Side-chain swaps in a minibinder against a DUF3501 family protein

A methionine on a target helix marked the binding site, forming part of a nonpolar patch with arginines and acidic residues around it. The target was a DUF3501 family protein from a Chloroflexota bacterium, possibly a single domain of it, and the binder had 66 residues in three helices. All structures and binding outcomes here were computed predictions, and none was measured.

Target sequence: MGRELVPEEIRAGTAYETVRGDERSRIAALQRYRRVSLGRVLSLVFQNRETLTAALEEMLRTQRSAEPDRVAAGVAAFNAMLPDDPVLGATLYVDVADPAELAQAIADLGGIERSVYLDIGGERVGGLPDAREAEDEAAGAWHISFALGDPHRDAWSTGAEIAVGVEHPACSARVVLGEEQRRAIGADL

Starting binder sequence: MKKSPIEILQPLAAKIFNIDDEEEFDDSFNELIDLAKFFKKKEDFNFIISFFFKYLEKKLEKEEEK

Binder helix 3 ran across target Ala55, Met59, Phe78 and Met81 and reached the strand residues Val45 and Tyr93. Helix 2 lay against target Thr62 and several arginines, while helix 1 touched target Pro99 and Ala138. Each design made one swap in the template, the best binder up to that point, and was compared with it.

Design 1. Binder asparagine 30, in helix 2, was changed to glutamine. The asparagine had hydrogen-bonded to the backbone of target Thr62. The swap was predicted to be damaging and was not kept. Gln30 packed on target Gln63 and bonded to its backbone instead, and the binder took a different pose. The extra methylene probably made the amide too long for the original geometry.

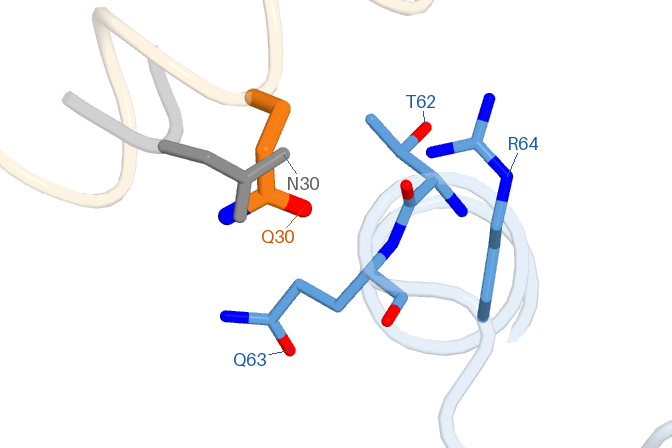
Asparagine 30 to glutamine near target Thr62, Gln63 and Arg64, with the old side chain gray, the new one orange and target residues blue. These views use one predicted model apiece and draw its polar contacts as dashes; the text goes by what most predictions agree on, which may be fewer bonds.

Design 2. Binder asparagine 46, a helix 3 residue that only grazed target Arg132 and Asp136, became valine. This was predicted to be severely damaging. Val46 packed on target Met81 and Thr91, and the binder shifted, gaining some contacts but losing those with target Pro99 and Ala139. The nonpolar side chain may have drawn the helix toward a less suitable seat.

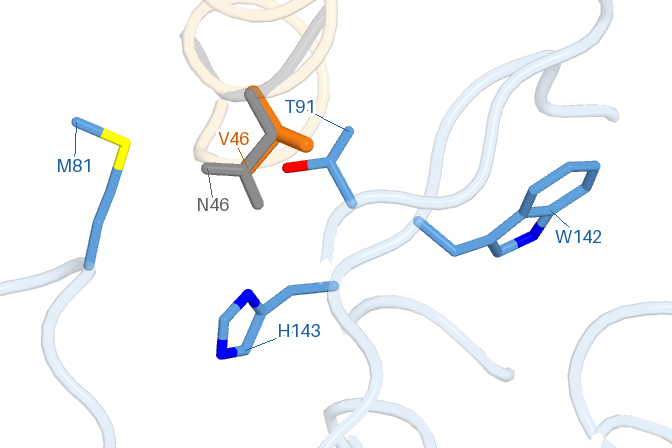
Asparagine 46 to valine near target Met81 and Thr91, with the old binder laid onto the new pose.

Design 3. The swap was binder phenylalanine 53 to methionine, in helix 3, where the ring had packed on target Leu52, Ala55, Phe78 and Met81. It was predicted to be advantageous, and this design became the template. Met53 kept the same partners. Elsewhere, binder Lys54 gained a hydrogen bond to the backbone of target Val94, binder Leu56 reached target Glu58, and binder Glu64 paired with target Arg32. A slimmer, flexible side chain plausibly filled the pocket while letting the helix settle more closely.

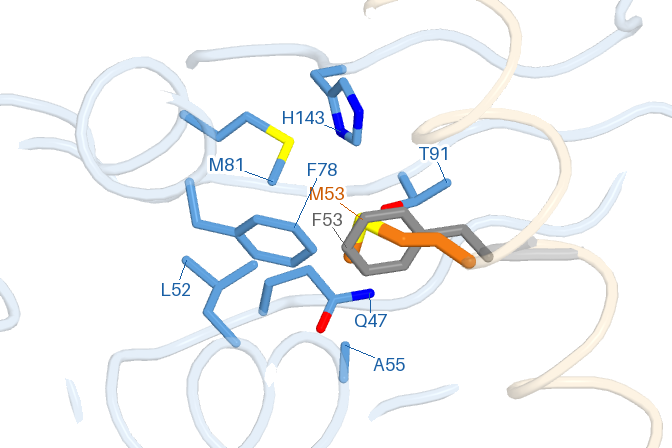
Phenylalanine 53 to methionine among target Leu52, Ala55, Phe78 and Met81.

Design 4. In helix 2, binder glutamate 22 was changed to tyrosine. The glutamate had formed a salt bridge with target Arg20, although it also lay near target Glu58. The prediction was of a highly damaging swap, with no reliable placement of the binder. Attraction to this arginine-rich area probably outweighed repulsion from the one nearby acid.

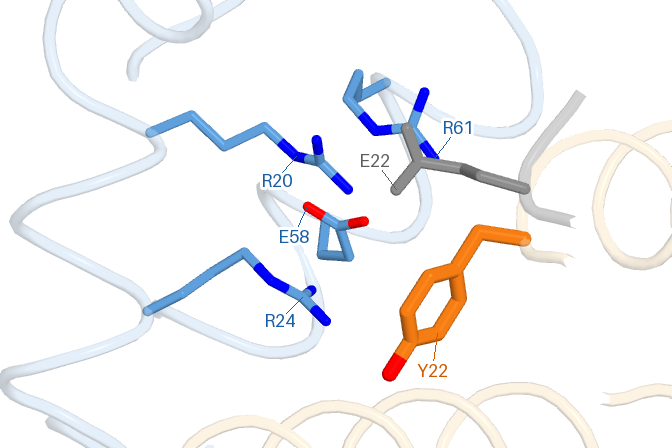
Glutamate 22 to tyrosine near target Arg20, Arg24, Glu58 and Arg61, with the variant laid onto the template's pose.

Design 5. Binder glutamate 43, early in helix 3, had rested against the like-charged target Glu135 and was replaced by isoleucine. The change was predicted to be strongly damaging. Ile43 held no consistent target contact, binder Asp44 came near target Glu133, and the bond from binder Lys54 to target Val94 disappeared. One charge conflict may have been traded for another, though this hardly explained so large a loss.

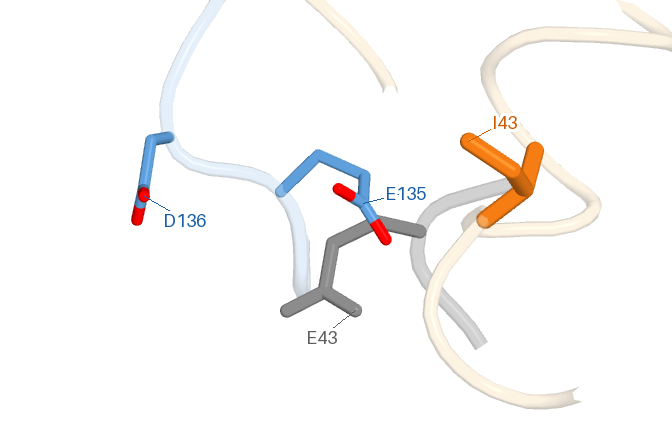
Glutamate 43 to isoleucine beside target Glu135 and Asp136.

Design 6. Near the end of helix 3, binder glutamate 63 was changed to arginine, reversing a charge that had paired with target Arg24. The swap was predicted to be tolerated, with no clear change, and the template stayed. Arg63 packed on target Arg24, Ser25 and Ala28 and hydrogen-bonded to Ser25. These contacts may have offset the new repulsion from Arg24.

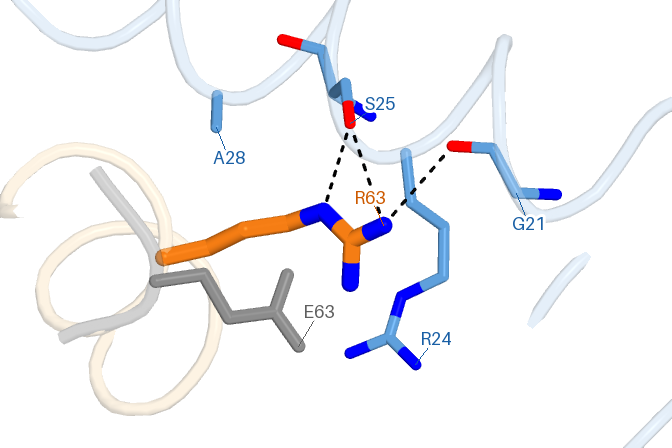
Glutamate 63 to arginine near target Arg24, Ser25 and Ala28.

Design 7. Binder phenylalanine 47, whose ring projected from helix 3 onto target Ala138 and Ala139, became leucine. A very damaging effect was predicted. Leu47 touched target Asp136 and Ala139 but not Ala138, and binder Leu56 lost its contact with target Glu58. Alanines offer a shallow surface, which a broad ring probably covered better than a branched chain.

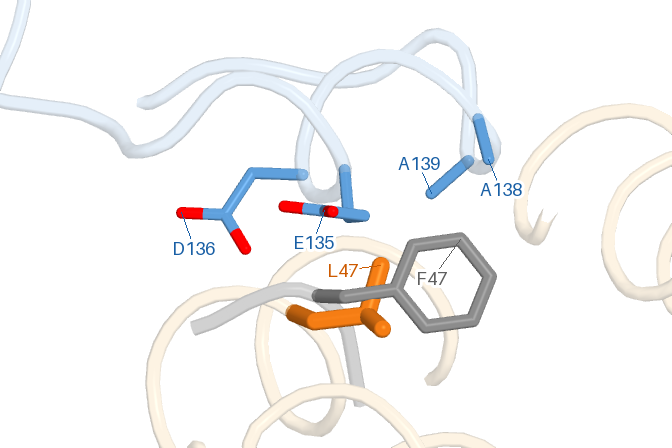
Phenylalanine 47 to leucine near target Asp136, Ala138 and Ala139.

Design 8. Binder glutamate 22, the salt-bridge partner of target Arg20, was changed to leucine. This was predicted to be severely damaging, and the binder's position became uncertain. With both an aromatic and an aliphatic replacement faring badly, the missing negative charge was the likeliest common cause.

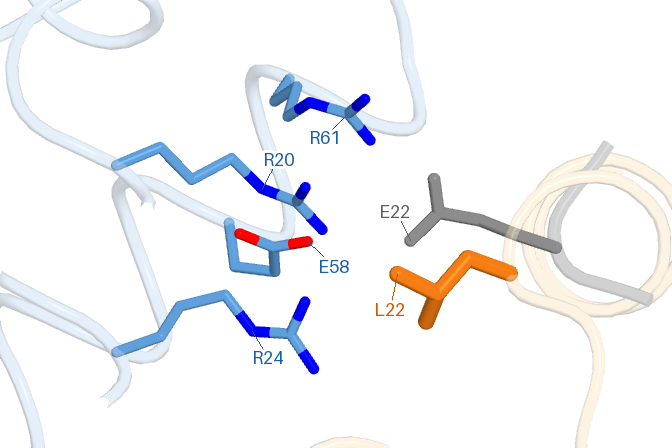
Glutamate 22 to leucine near target Arg20, Arg24, Glu58 and Arg61.

Design 9. Histidine replaced binder isoleucine 49, which had packed from helix 3 on target Met59, Phe78 and Met81. The swap was predicted to be tolerated but brought no clear gain and was not carried forward. His49 kept only the Met59 contact, while binder Asn46 gained one with target Glu133. Covering Met59 may have been enough at this position.

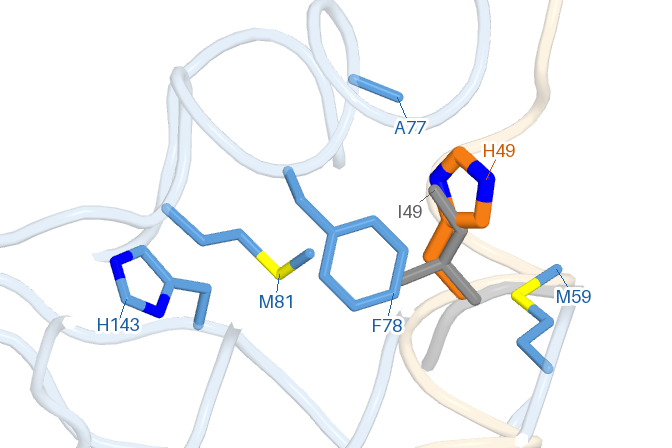
Isoleucine 49 to histidine beside target Met59, Phe78 and Met81.

Design 10. Binder isoleucine 48, in helix 3, had merely brushed target Met59 and was changed to aspartate. Predicted to be highly damaging, the swap left no dependable model of the complex. So faint a contact could not explain this. The aspartate may have disturbed the binder's own packing or been repelled by the acidic stretch around target Asp136.

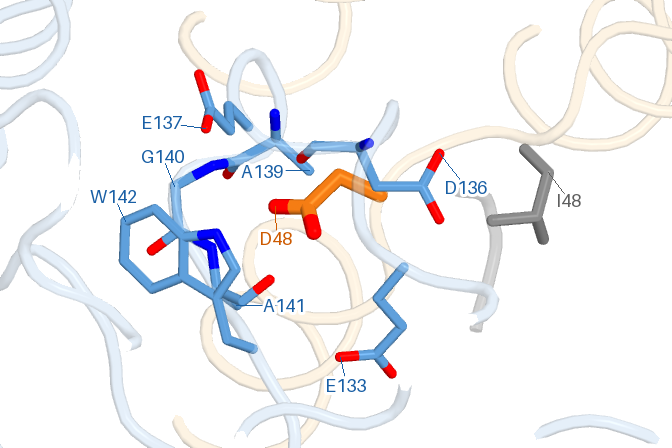
Isoleucine 48 to aspartate near target Glu133, Asp136 and Glu137, with the variant laid onto the template's pose.

Design 11. The swap was binder aspartate 26 to valine, at a helix 2 position that had formed a salt bridge with target Arg61 and packed on target Thr62. It was predicted to be strongly damaging. Val26 still touched Thr62 and also reached target Arg64, but packing apparently could not replace the ion pair.

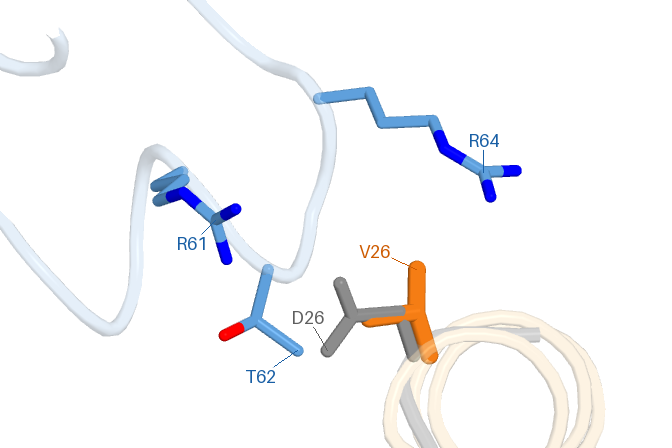
Aspartate 26 to valine beside target Arg61, Thr62 and Arg64.

Design 12. Binder lysine 40, in a loop with no lasting target contact, became arginine. This was predicted to be tolerated, essentially neutral, and the template was retained. Arg40 likewise stayed clear of the target, so keeping the same charge there presumably changed little.

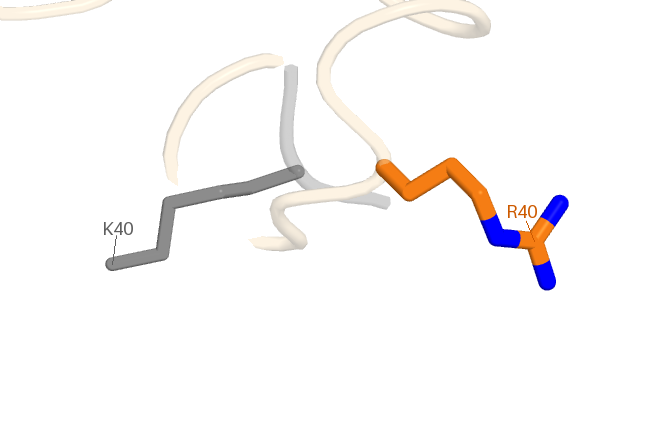
Lysine 40 to arginine, with the old binder laid onto the new pose and no target residue close enough to draw.

Design 13. Binder leucine 56, which had packed from helix 3 on target Ala55 and Glu58, was changed to glycine. The predicted effect was very damaging, and the binder could not be placed with confidence. Glycine offers no side chain to the target and makes a helix more flexible, so it may have loosened the main binding helix.

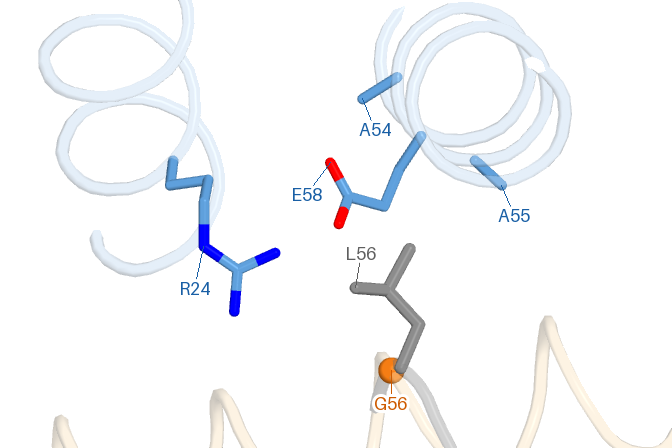
Leucine 56 to glycine near target Arg24, Ala55 and Glu58, with the variant laid onto the template's pose.

Design 14. Leucine replaced binder aspartate 27, the helix 2 partner in a salt bridge with target Arg64. The swap was predicted to be severely damaging, and no trustworthy pose emerged. As at binder positions 22 and 26, an uncharged side chain seemed a poor match for an arginine.

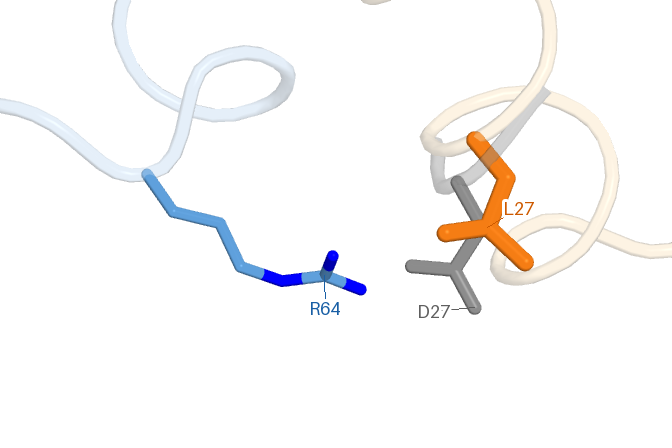
Aspartate 27 to leucine beside target Arg64.

Design 15. Binder leucine 56, lying against target Ala55 and Glu58, was changed to asparagine. This was predicted to be advantageous, and the design became the template, with Met53 retained. Asn56 gave up that packing and hydrogen-bonded to target Arg24. Binder Glu57 gained a hydrogen bond to target Gln31 and binder Phe47 reached target Glu135, although binder Lys59 came near the like-charged target Arg20. An amide probably suited these charged surroundings better than leucine, while offering a bond that glycine could not.

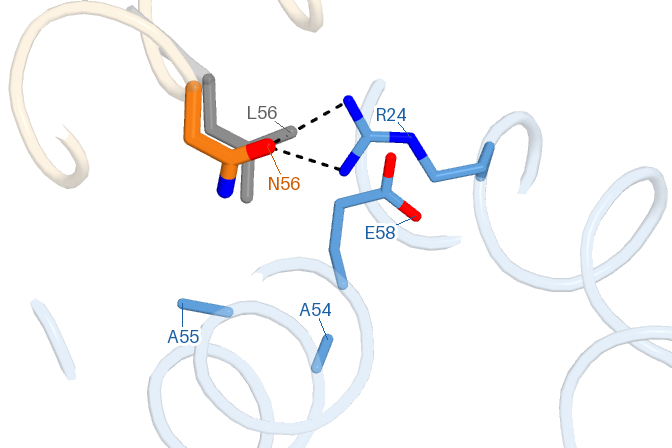
Leucine 56 to asparagine near target Arg24, Ala55 and Glu58.

Design 16. Binder glutamate 57 was changed to proline. From helix 3, the glutamate had hydrogen-bonded to target Gln31 and Gln47 and packed on target Val45 and Tyr93. The change was predicted to be highly damaging, leaving the binding mode unresolved. Proline cannot make those bonds and also lacks the backbone NH that a helix needs, so either loss could have been responsible.

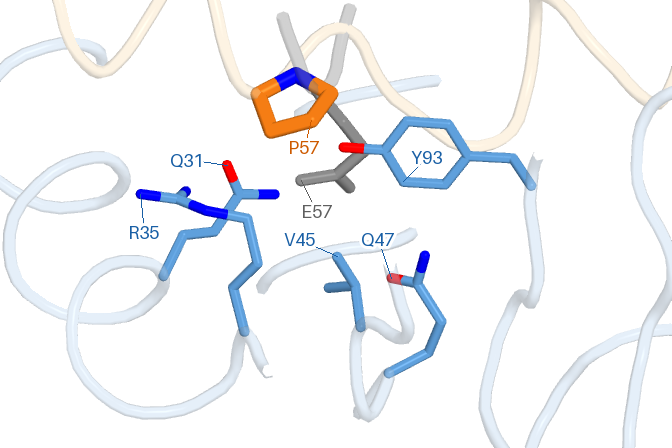
Glutamate 57 to proline near target Gln31, Val45, Gln47 and Tyr93.

Design 17. Binder asparagine 46, by then packed on target Arg132 and Glu135, became glutamine. A strongly damaging effect was predicted. Gln46 touched target Thr91 instead, and the binder adopted a different pose. Valine had also moved toward Thr91, which suggested that the position needed a side chain both short and polar.

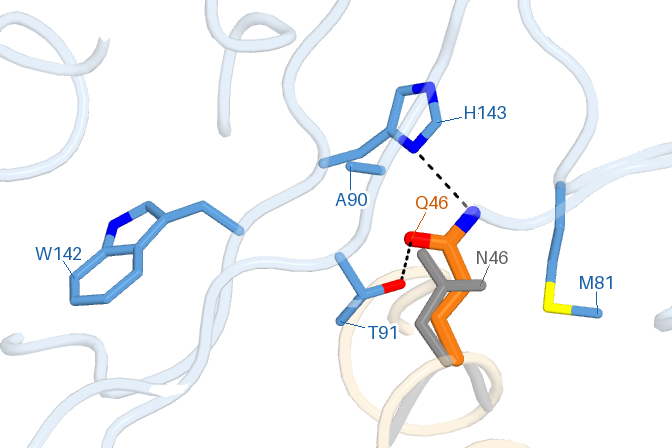
Asparagine 46 to glutamine near target Met81 and Thr91, with the old binder laid onto the new pose.

The best binder overall was design 15, which combined phenylalanine 53 to methionine with leucine 56 to asparagine. It was predicted to bind far better than the starting sequence, and its interface was modelled with confidence.

Final binder sequence: MKKSPIEILQPLAAKIFNIDDEEEFDDSFNELIDLAKFFKKKEDFNFIISFFMKYNEKKLEKEEEK

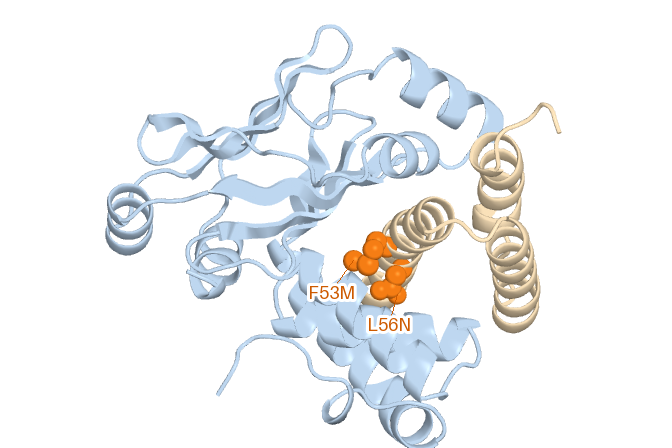
The final complex, with the target pale blue, the binder pale orange and the side chains that differ from the start as orange spheres.

Against this target, the predictions favored a nonpolar center on binder helix 3 with closely matched polar residues around it. Binder position 53 did better with flexible methionine than with phenylalanine against target Ala55 and Phe78, whereas position 47 preferred an aromatic ring to leucine over target Ala138 and Ala139. Short amides were favored at binder position 56, facing target Arg24, and at positions 30 and 46. On helix 2, the predictions favored acids at positions 22, 26 and 27, opposite target Arg20, Arg61 and Arg64. Binder Glu43, Ile48 and Glu57 also appeared worth keeping, though each was tested with only one replacement, while positions 40, 49 and 63 each accepted the swap tried.

The predictions argued against removing the helix 2 acids, lengthening the amides at binder positions 30 and 46, making positions 43 or 46 nonpolar, placing an acid at 48, or putting glycine or proline into the contact stretch of helix 3.